# Nanobody design against an ABM domain-containing protein

Target, from unclassified Synechococcus: MQASSLNEQQILVIASMKIKFAEQERSDFYRVTNTLIQKTIMIENPIQYTCCENINDPTDFTWNETWPSKSALDKHFSSDHVQEWLRWVQPSLIEPIKAIFVETTKTTAL

Starting nanobody, numbered sequentially along the chain: QVQLQESGGGLVQAGGSLRLSCAASGSTISGKSAGWYRQAPGKQREFVAISLLGLEIYAGSVKGRFTISRDNAKNTVYLQMNSLEPEDTAVYYCNVYKDDEDYWGQGTQVTVSA

Backbone model:
Amino acid sequence: MQASSLNEQQILVIASMKIKFAEQERSDFYRVTNTLIQKTIMIENPIQYTCCENINDPTDFTWNETWPSKSALDKHFSSDHVQEWLRWVQPSLIEPIKAIFVETTKTTAL
Amino acid sequence: QVQLQESGGGLVQAGGSLRLSCAASGSTISGKSAGWYRQAPGKQREFVAISLLGLEIYAGSVKGRFTISRDNAKNTVYLQMNSLEPEDTAVYYCNVYKDDEDYWGQGTQVTVSA
Repeated sequence: MQASSLNEQQILVIASMKIKFAEQERSDFYRVTNTLIQKTIMIENPIQYTCCENINDPTDFTWNETWPSKSALDKHFSSDHVQEWLRWVQPSLIEPIKAIFVETTKTTAL
Repeated sequence: QVQLQESGGGLVQAGGSLRLSCAASGSTISGKSAGWYRQAPGKQREFVAISLLGLEIYAGSVKGRFTISRDNAKNTVYLQMNSLEPEDTAVYYCNVYKDDEDYWGQGTQVTVSA
């Protein structure tokens, strides 16, 4: 029997968030979201997990995530720290979060 | 199932202090998001303070005057309110988020007289 290679498909996530703030709310967003990112990296060890602000639109944020498997992504999305953060951020969303998920077959680093 | 009971509200003169308590029962709230919201007559419920991801976050109008804290041994969340202003008059509600559900207390009245 050949060894199984299933479930090694990496999943890329690209998500767009648009957030409306008062000044104090922006600094809280940075602080809380950075804490979420640190907890995610320490607990779940994703391949990539970043949130980037659009320099041309200060309401526009893009998440770039890479997970080693769909199972890892699903566990991340259902985790307490993510669900608590989503619940907290939701009142500030201008529109629903838009996300795409890409199942990869080959990943080449530069 | 979490059940929440607020206490510690009352009438206080402007500049005074109150400490609100929210006792939780039915399940532990240690490590869970917990916070305080308030609703003044004729207004929508608004955020006051939350303990979230190990951080304490405050509405701008209460920063420096209010402090959220916990006593995990008593399964209780507190709100210390200092330098109270008449605009702080409201019913204060405790909230806990656990297992993808929000739990709310019945509220405690805080009235700040000029």

All structures and binding outcomes here are computed predictions, with no measurements behind them.

## p.Ser33Met

The predicted verdict on p.Ser33Met is improved binding. In CDR1, serine packs only against the target's Glu84. Methionine keeps that contact, adds a backbone hydrogen bond to Glu84 and reaches Arg87 and Trp88, which probably explains the gain. The binder's Ile57 also meets Trp88. Met33 is carried forward.

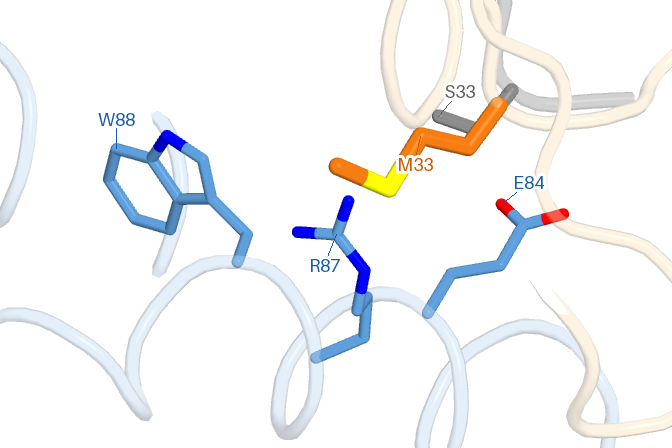
p.Ser33Met beside Glu84, Arg87 and Trp88, with the old side chain gray, the new one orange and target residues blue. Dashes in these pictures mark polar contacts in a single prediction; the text goes by what most predictions agree on, which may be fewer bonds.

## p.Gly31Ser/p.Leu55Val/p.Asp102Glu

For p.Gly31Ser/p.Leu55Val/p.Asp102Glu, the computed call is strongly unfavorable. Shortening Leu55 in CDR2 loses the target's Arg31 and Thr35, leaving only Val32. Ser31 remains peripheral, and Glu102 preserves the salt bridge to target Arg87. Elsewhere, the binder's Met33 loses Trp88, and its Asp99 approaches the like-charged target Asp80. No single change can be blamed, and all are dropped.

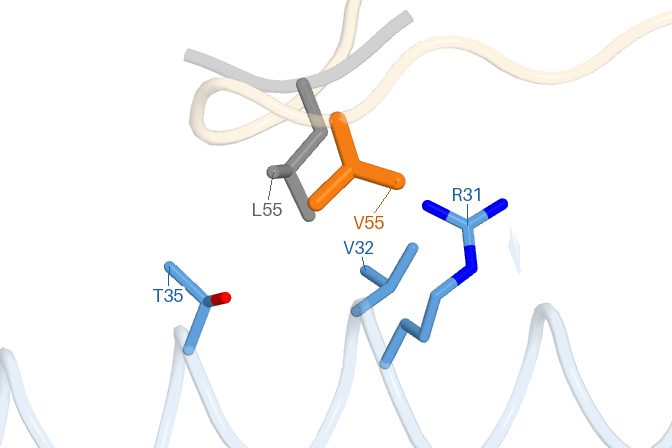
p.Leu55Val with target Arg31, Val32 and Thr35.

## p.Ile57Phe

By prediction, p.Ile57Phe probably impairs binding severely. Ile57 in CDR2 fits against the target's Asp28, Val32 and Trp88, whereas the phenylalanine candidate cannot be placed reliably. A rigid ring may be too bulky here, and isoleucine stays.

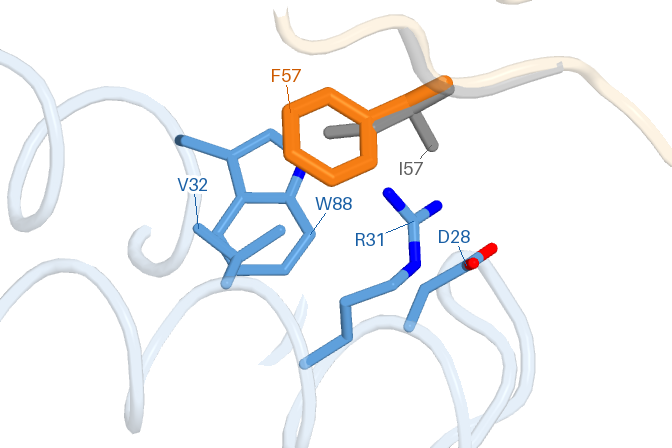
p.Ile57Phe overlaid on the earlier pose, near target Asp28, Arg31, Val32 and Trp88.

## p.Leu52Ala

With p.Leu52Ala, predicted binding is greatly weakened relative to the best design so far. Leu52 in CDR2 lies against the target's Val32, Glu84 and Trp88. Alanine yields no dependable model of the complex, plausibly because one methyl group cannot cover this largely hydrophobic patch. The change is rejected.

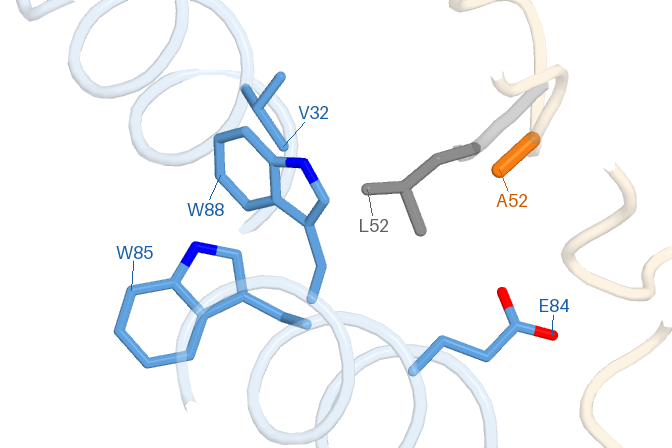
p.Leu52Ala overlaid on the earlier pose, near target Val32, Glu84, Trp85 and Trp88.

## p.Met33Val/p.Leu53Arg/p.Asp100Ser

For p.Met33Val/p.Leu53Arg/p.Asp100Ser, the modelled result is a large loss of binding, with no trustworthy pose. Valine shortens the reach of position 33. Arginine puts a positive charge where CDR2's Leu53 contacts the target's Leu36, His81 and positively charged Lys39. Either could hurt, while CDR3's Asp100 only grazes target Gln83. None is kept.

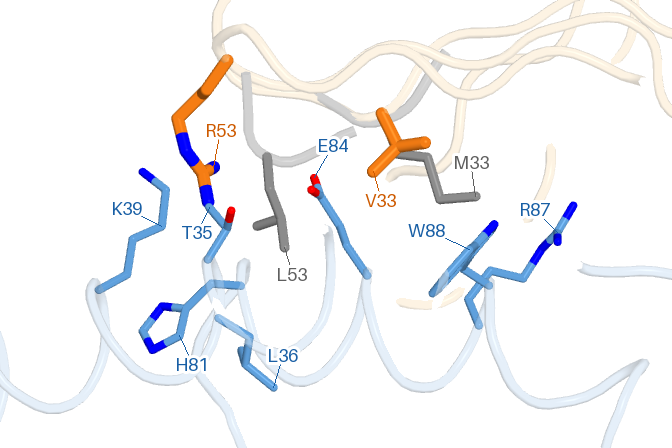
p.Leu53Arg and p.Met33Val overlaid on the earlier pose, near target Leu36, Lys39, His81, Glu84, Arg87 and Trp88.

## p.Lys32Leu/p.Leu52Phe/p.Asp100Pro

The predicted verdict on p.Lys32Leu/p.Leu52Phe/p.Asp100Pro is sharply reduced binding. Leucine cannot make the salt bridge from CDR1's Lys32 to the target's Asp80, phenylalanine may crowd position 52, and proline constrains the CDR3 backbone. With the pose uncertain, these explanations cannot be separated. The candidate is discarded.

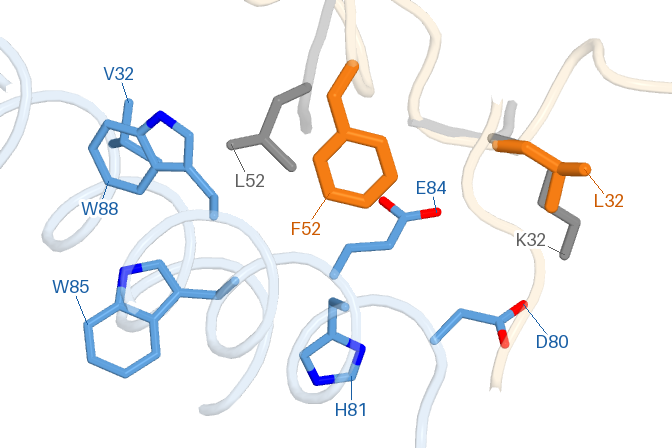
p.Leu52Phe and p.Lys32Leu overlaid on the earlier pose, near target Val32, Asp80, Glu84 and Trp88.

## p.Leu53Tyr

Evaluated alone, p.Leu53Tyr is predicted to be highly unfavorable. Leucine sits among the target's Leu36, Lys39 and His81, but no convincing arrangement emerges with tyrosine. The site seems to suit a smaller, nonpolar side chain, so Leu53 remains.

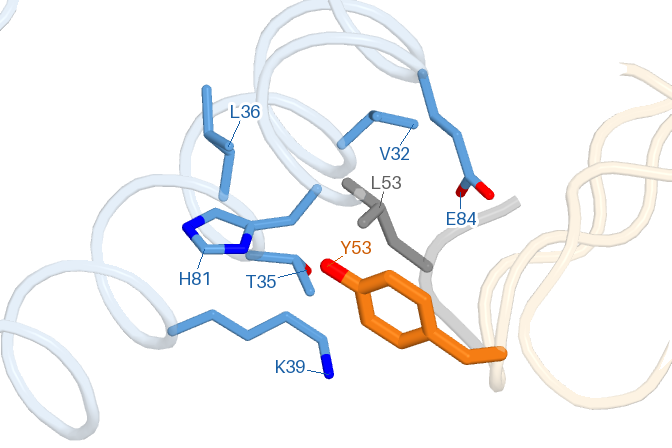
p.Leu53Tyr overlaid on the earlier pose, near target Leu36, Lys39 and His81.

## p.Leu55Glu

The model suggests that p.Leu55Glu improves binding. Glutamate retains leucine's packing against the target's Arg31, Val32 and Thr35, while its carboxylate adds a salt bridge to Arg31 and a hydrogen bond to Thr35. It appears to satisfy polar partners that leucine can only rest against. Glu55 joins Met33 in the best design so far.

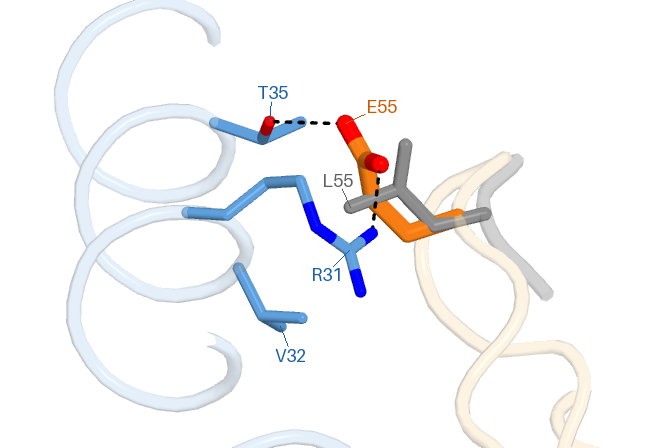
p.Leu55Glu with target Arg31, Val32 and Thr35.

## p.Asp102Ala

With p.Asp102Ala, the computed binding call is much weaker. This CDR3 position loses its salt bridge to the target's Arg87 and makes no lasting contact. The binder's Asp100 pairs with Arg87 instead, but its Lys32 loses Asp80 and its Tyr97 loses Glu84. The substitute bridge apparently cannot compensate, and Asp102 stays.

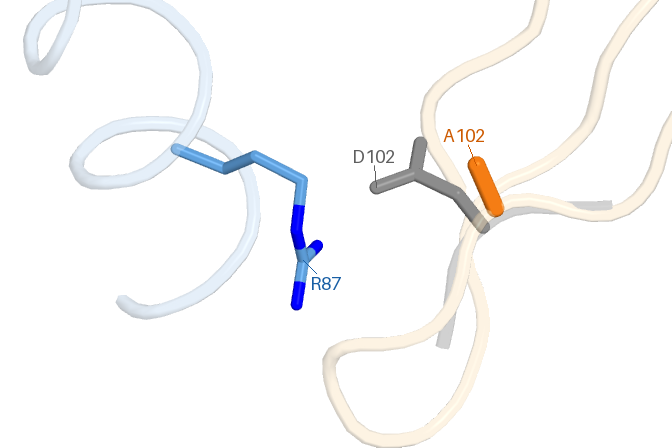
p.Asp102Ala with target Arg87.

## p.Ile50Leu

For p.Ile50Leu, the predicted result is rough parity with the best design so far. Isoleucine in CDR2 just brushes the target's Trp88, and leucine packs against it. The closer contact brings no clear benefit, so this candidate is not adopted.

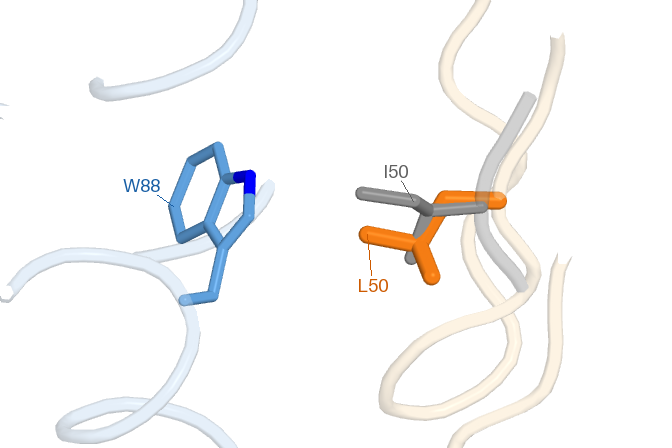
p.Ile50Leu with target Trp88.

## p.Lys32Asn/p.Glu55Leu/p.Ile57Leu

The computed verdict on p.Lys32Asn/p.Glu55Leu/p.Ile57Leu is far poorer binding, without a reliable pose. The candidate removes the charges that pair with the target's Asp80 and Arg31, and reshapes the side chain against Asp28, Val32 and Trp88. Reverting Glu55 undoes an established gain, though the other changes may contribute. All are dropped.

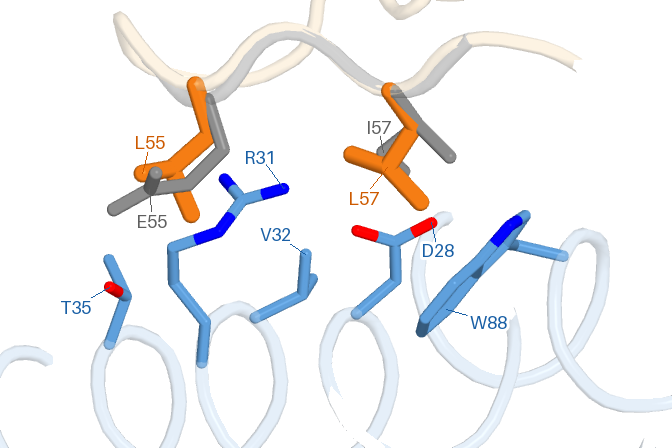
p.Glu55Leu and p.Ile57Leu overlaid on the earlier pose, near target Asp28, Arg31, Val32, Thr35 and Trp88.

## p.Tyr97Asp

The predicted effect of p.Tyr97Asp is strongly unfavorable. Tyrosine in CDR3 spans the target's Gln83, Glu84 and Arg87. Aspartate contacts only Arg87, forming a salt bridge; the binder's Asp100 gains one too, while its Met33 loses Arg87. Extra charge pairing seems a poor substitute for the ring's broad packing. Tyr97 stays.

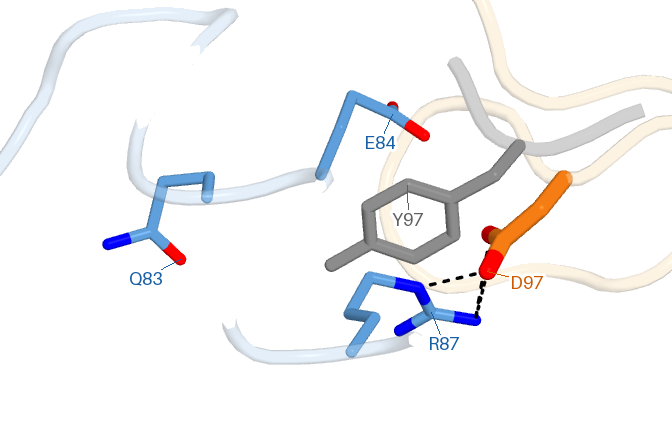
p.Tyr97Asp with target Gln83, Glu84 and Arg87.

## p.Asp100Gly

According to the prediction, p.Asp100Gly makes little difference to binding. Aspartate only skims the target's Gln83, and glycine has no persistent contact, so there is probably little to lose. The best design so far keeps Asp100.

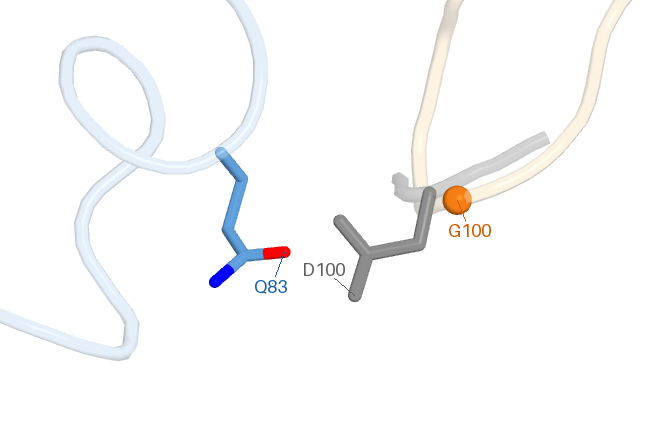
p.Asp100Gly with target Gln83.

## p.Leu52Phe/p.Glu55Trp/p.Tyr97Phe

With p.Leu52Phe/p.Glu55Trp/p.Tyr97Phe, predicted binding is greatly weakened, and the pose is unresolved. Two large rings enter CDR2 beside the target's Val32, Glu55's bonds to target Arg31 and Thr35 are forfeited, and position 97 loses its hydroxyl. Crowding and lost polar bonds are both plausible causes. None of the changes is kept.

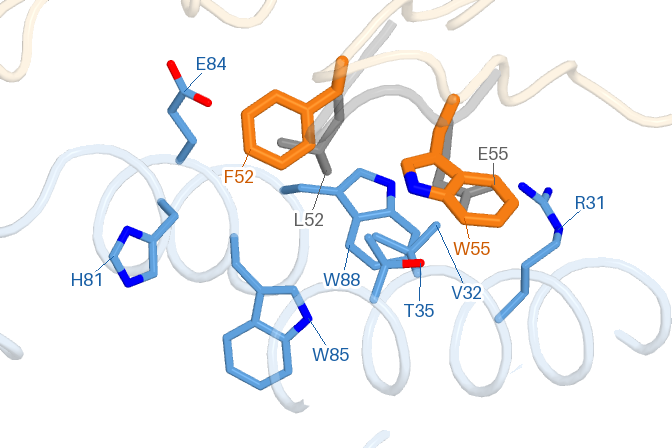
p.Glu55Trp and p.Leu52Phe overlaid on the earlier pose, near target Arg31, Val32, Thr35, Glu84 and Trp88.

## p.Ile50Leu/p.Leu52Val/p.Tyr58Gln

For p.Ile50Leu/p.Leu52Val/p.Tyr58Gln, the modelled result is a gain in binding. Val52 keeps the target's Val32 and Trp88 but releases Glu84, which the binder's Leu53 now engages through packing and a backbone hydrogen bond. Framework Tyr37 gains a hydrogen bond to target Arg87, while Ile57 loses Val32.

Leu50 and Gln58 only graze target Trp88 and Asp28, respectively. The smaller valine may let CDR2 settle differently, but although Leu50 was neutral alone, the credit belongs to the combination. All three are carried forward.

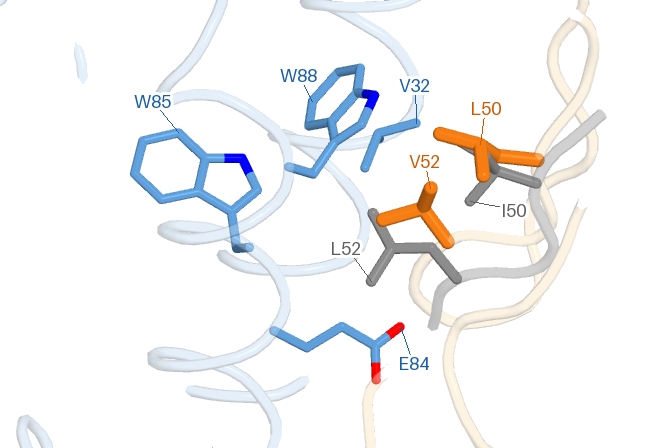
p.Leu52Val and p.Ile50Leu with target Val32, Glu84, Trp85 and Trp88.

## p.Tyr97Asn

The predicted verdict on p.Tyr97Asn is greatly reduced binding. Tyrosine now packs against the target's Glu84 and Arg87, whereas asparagine hardly reaches Arg87. The binder's Asp100 gains a bridge to Arg87, but its Tyr37 and Asn95 lose their hydrogen bonds there, and framework Lys63 loses its bridge to target Asp28. The ring may support this wider arrangement, and it is retained.

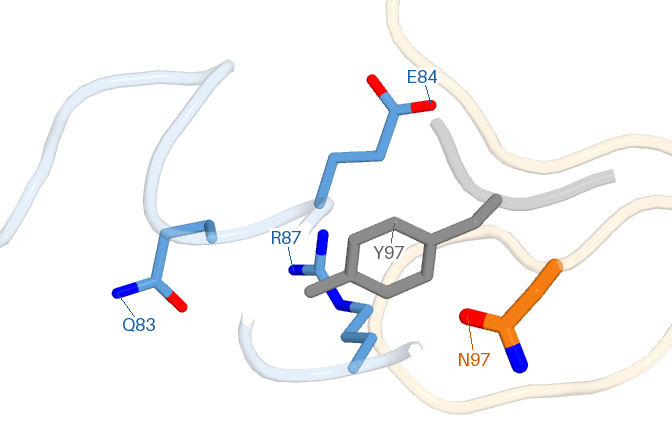
p.Tyr97Asn with target Gln83, Glu84 and Arg87.

## p.Met33Ile

For p.Met33Ile, the computed call is strongly unfavorable. Both side chains touch the target's Glu84, Arg87 and Trp88, so the local contacts do not explain the loss. The binder's Tyr37, Asn95 and Lys63 again lose their polar links, suggesting that branched isoleucine shifts the fit where flexible methionine adapts. Met33 stays.

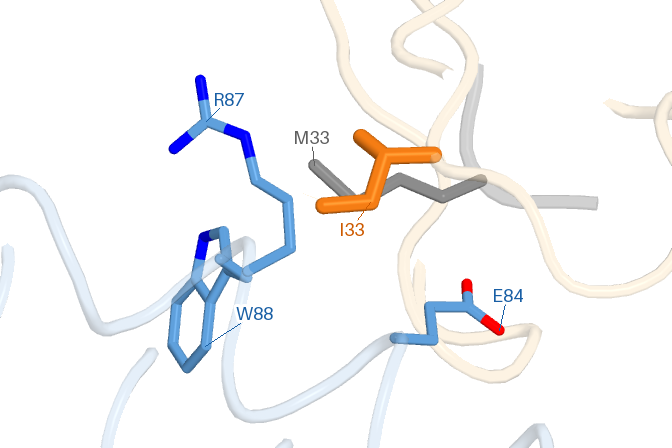
p.Met33Ile with target Glu84, Arg87 and Trp88.

## p.Tyr97Gln

In the model, p.Tyr97Gln impairs binding, though less severely than asparagine does. Glutamine packs against and hydrogen-bonds to the target's Arg87 but misses Glu84. The binder's Lys98 and Asp99 gain links to target Asp80 and Arg87, respectively, while those from Tyr37, Asn95 and Lys63 disappear. Greater length may recover part of tyrosine's role, but the change is rejected.

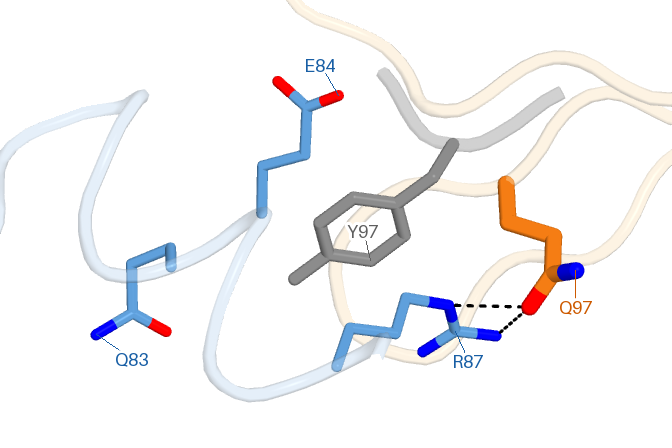
p.Tyr97Gln with target Gln83, Glu84 and Arg87.

## The overall best design

The best design carries p.Ser33Met/p.Ile50Leu/p.Leu52Val/p.Leu55Glu/p.Tyr58Gln. It is predicted to bind far better than the starting nanobody, with a confidently modelled interface.

Final sequence: QVQLQESGGGLVQAGGSLRLSCAASGSTISGKMAGWYRQAPGKQREFVALSVLGEEIQAGSVKGRFTISRDNAKNTVYLQMNSLEPEDTAVYYCNVYKDDEDYWGQGTQVTVSA

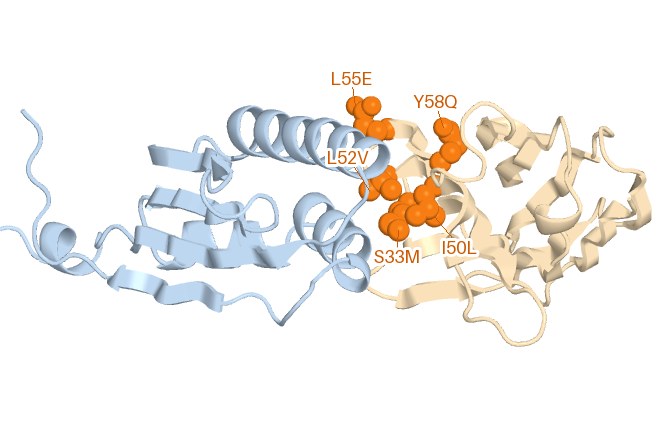
The final complex, with the target pale blue, the binder pale orange and side chains that differ from the start as orange spheres.

## What this target wants from a binder

The predictions favor aliphatic packing on the target's helical face. Flexible Met33 spans target Glu84, Arg87 and Trp88. In CDR2, Val52 and Ile57 cover target Val32, Trp88 and Asp28 between them, while Leu53 meets Leu36, His81, Glu84 and Trp85. In CDR3, Tyr97 supplies a broad ring against target Glu84 and Arg87.

Around this core, the models favor matched polar partners: binder Glu55 with target Arg31 and Thr35, and binder Asp102, Tyr37 and Asn95 with target Arg87. The binder's Lys32 and Lys63 pair with Asp80 and Asp28, though neither is tested alone. Binder positions 50 and 100 tolerate the single changes tried.

The predictions discourage aromatic rings at binder positions 53 and 57, and possibly 52, as well as alanine at 52 or 102, isoleucine at 33 and smaller polar residues at 97. An added salt bridge appears most useful when the existing packing survives.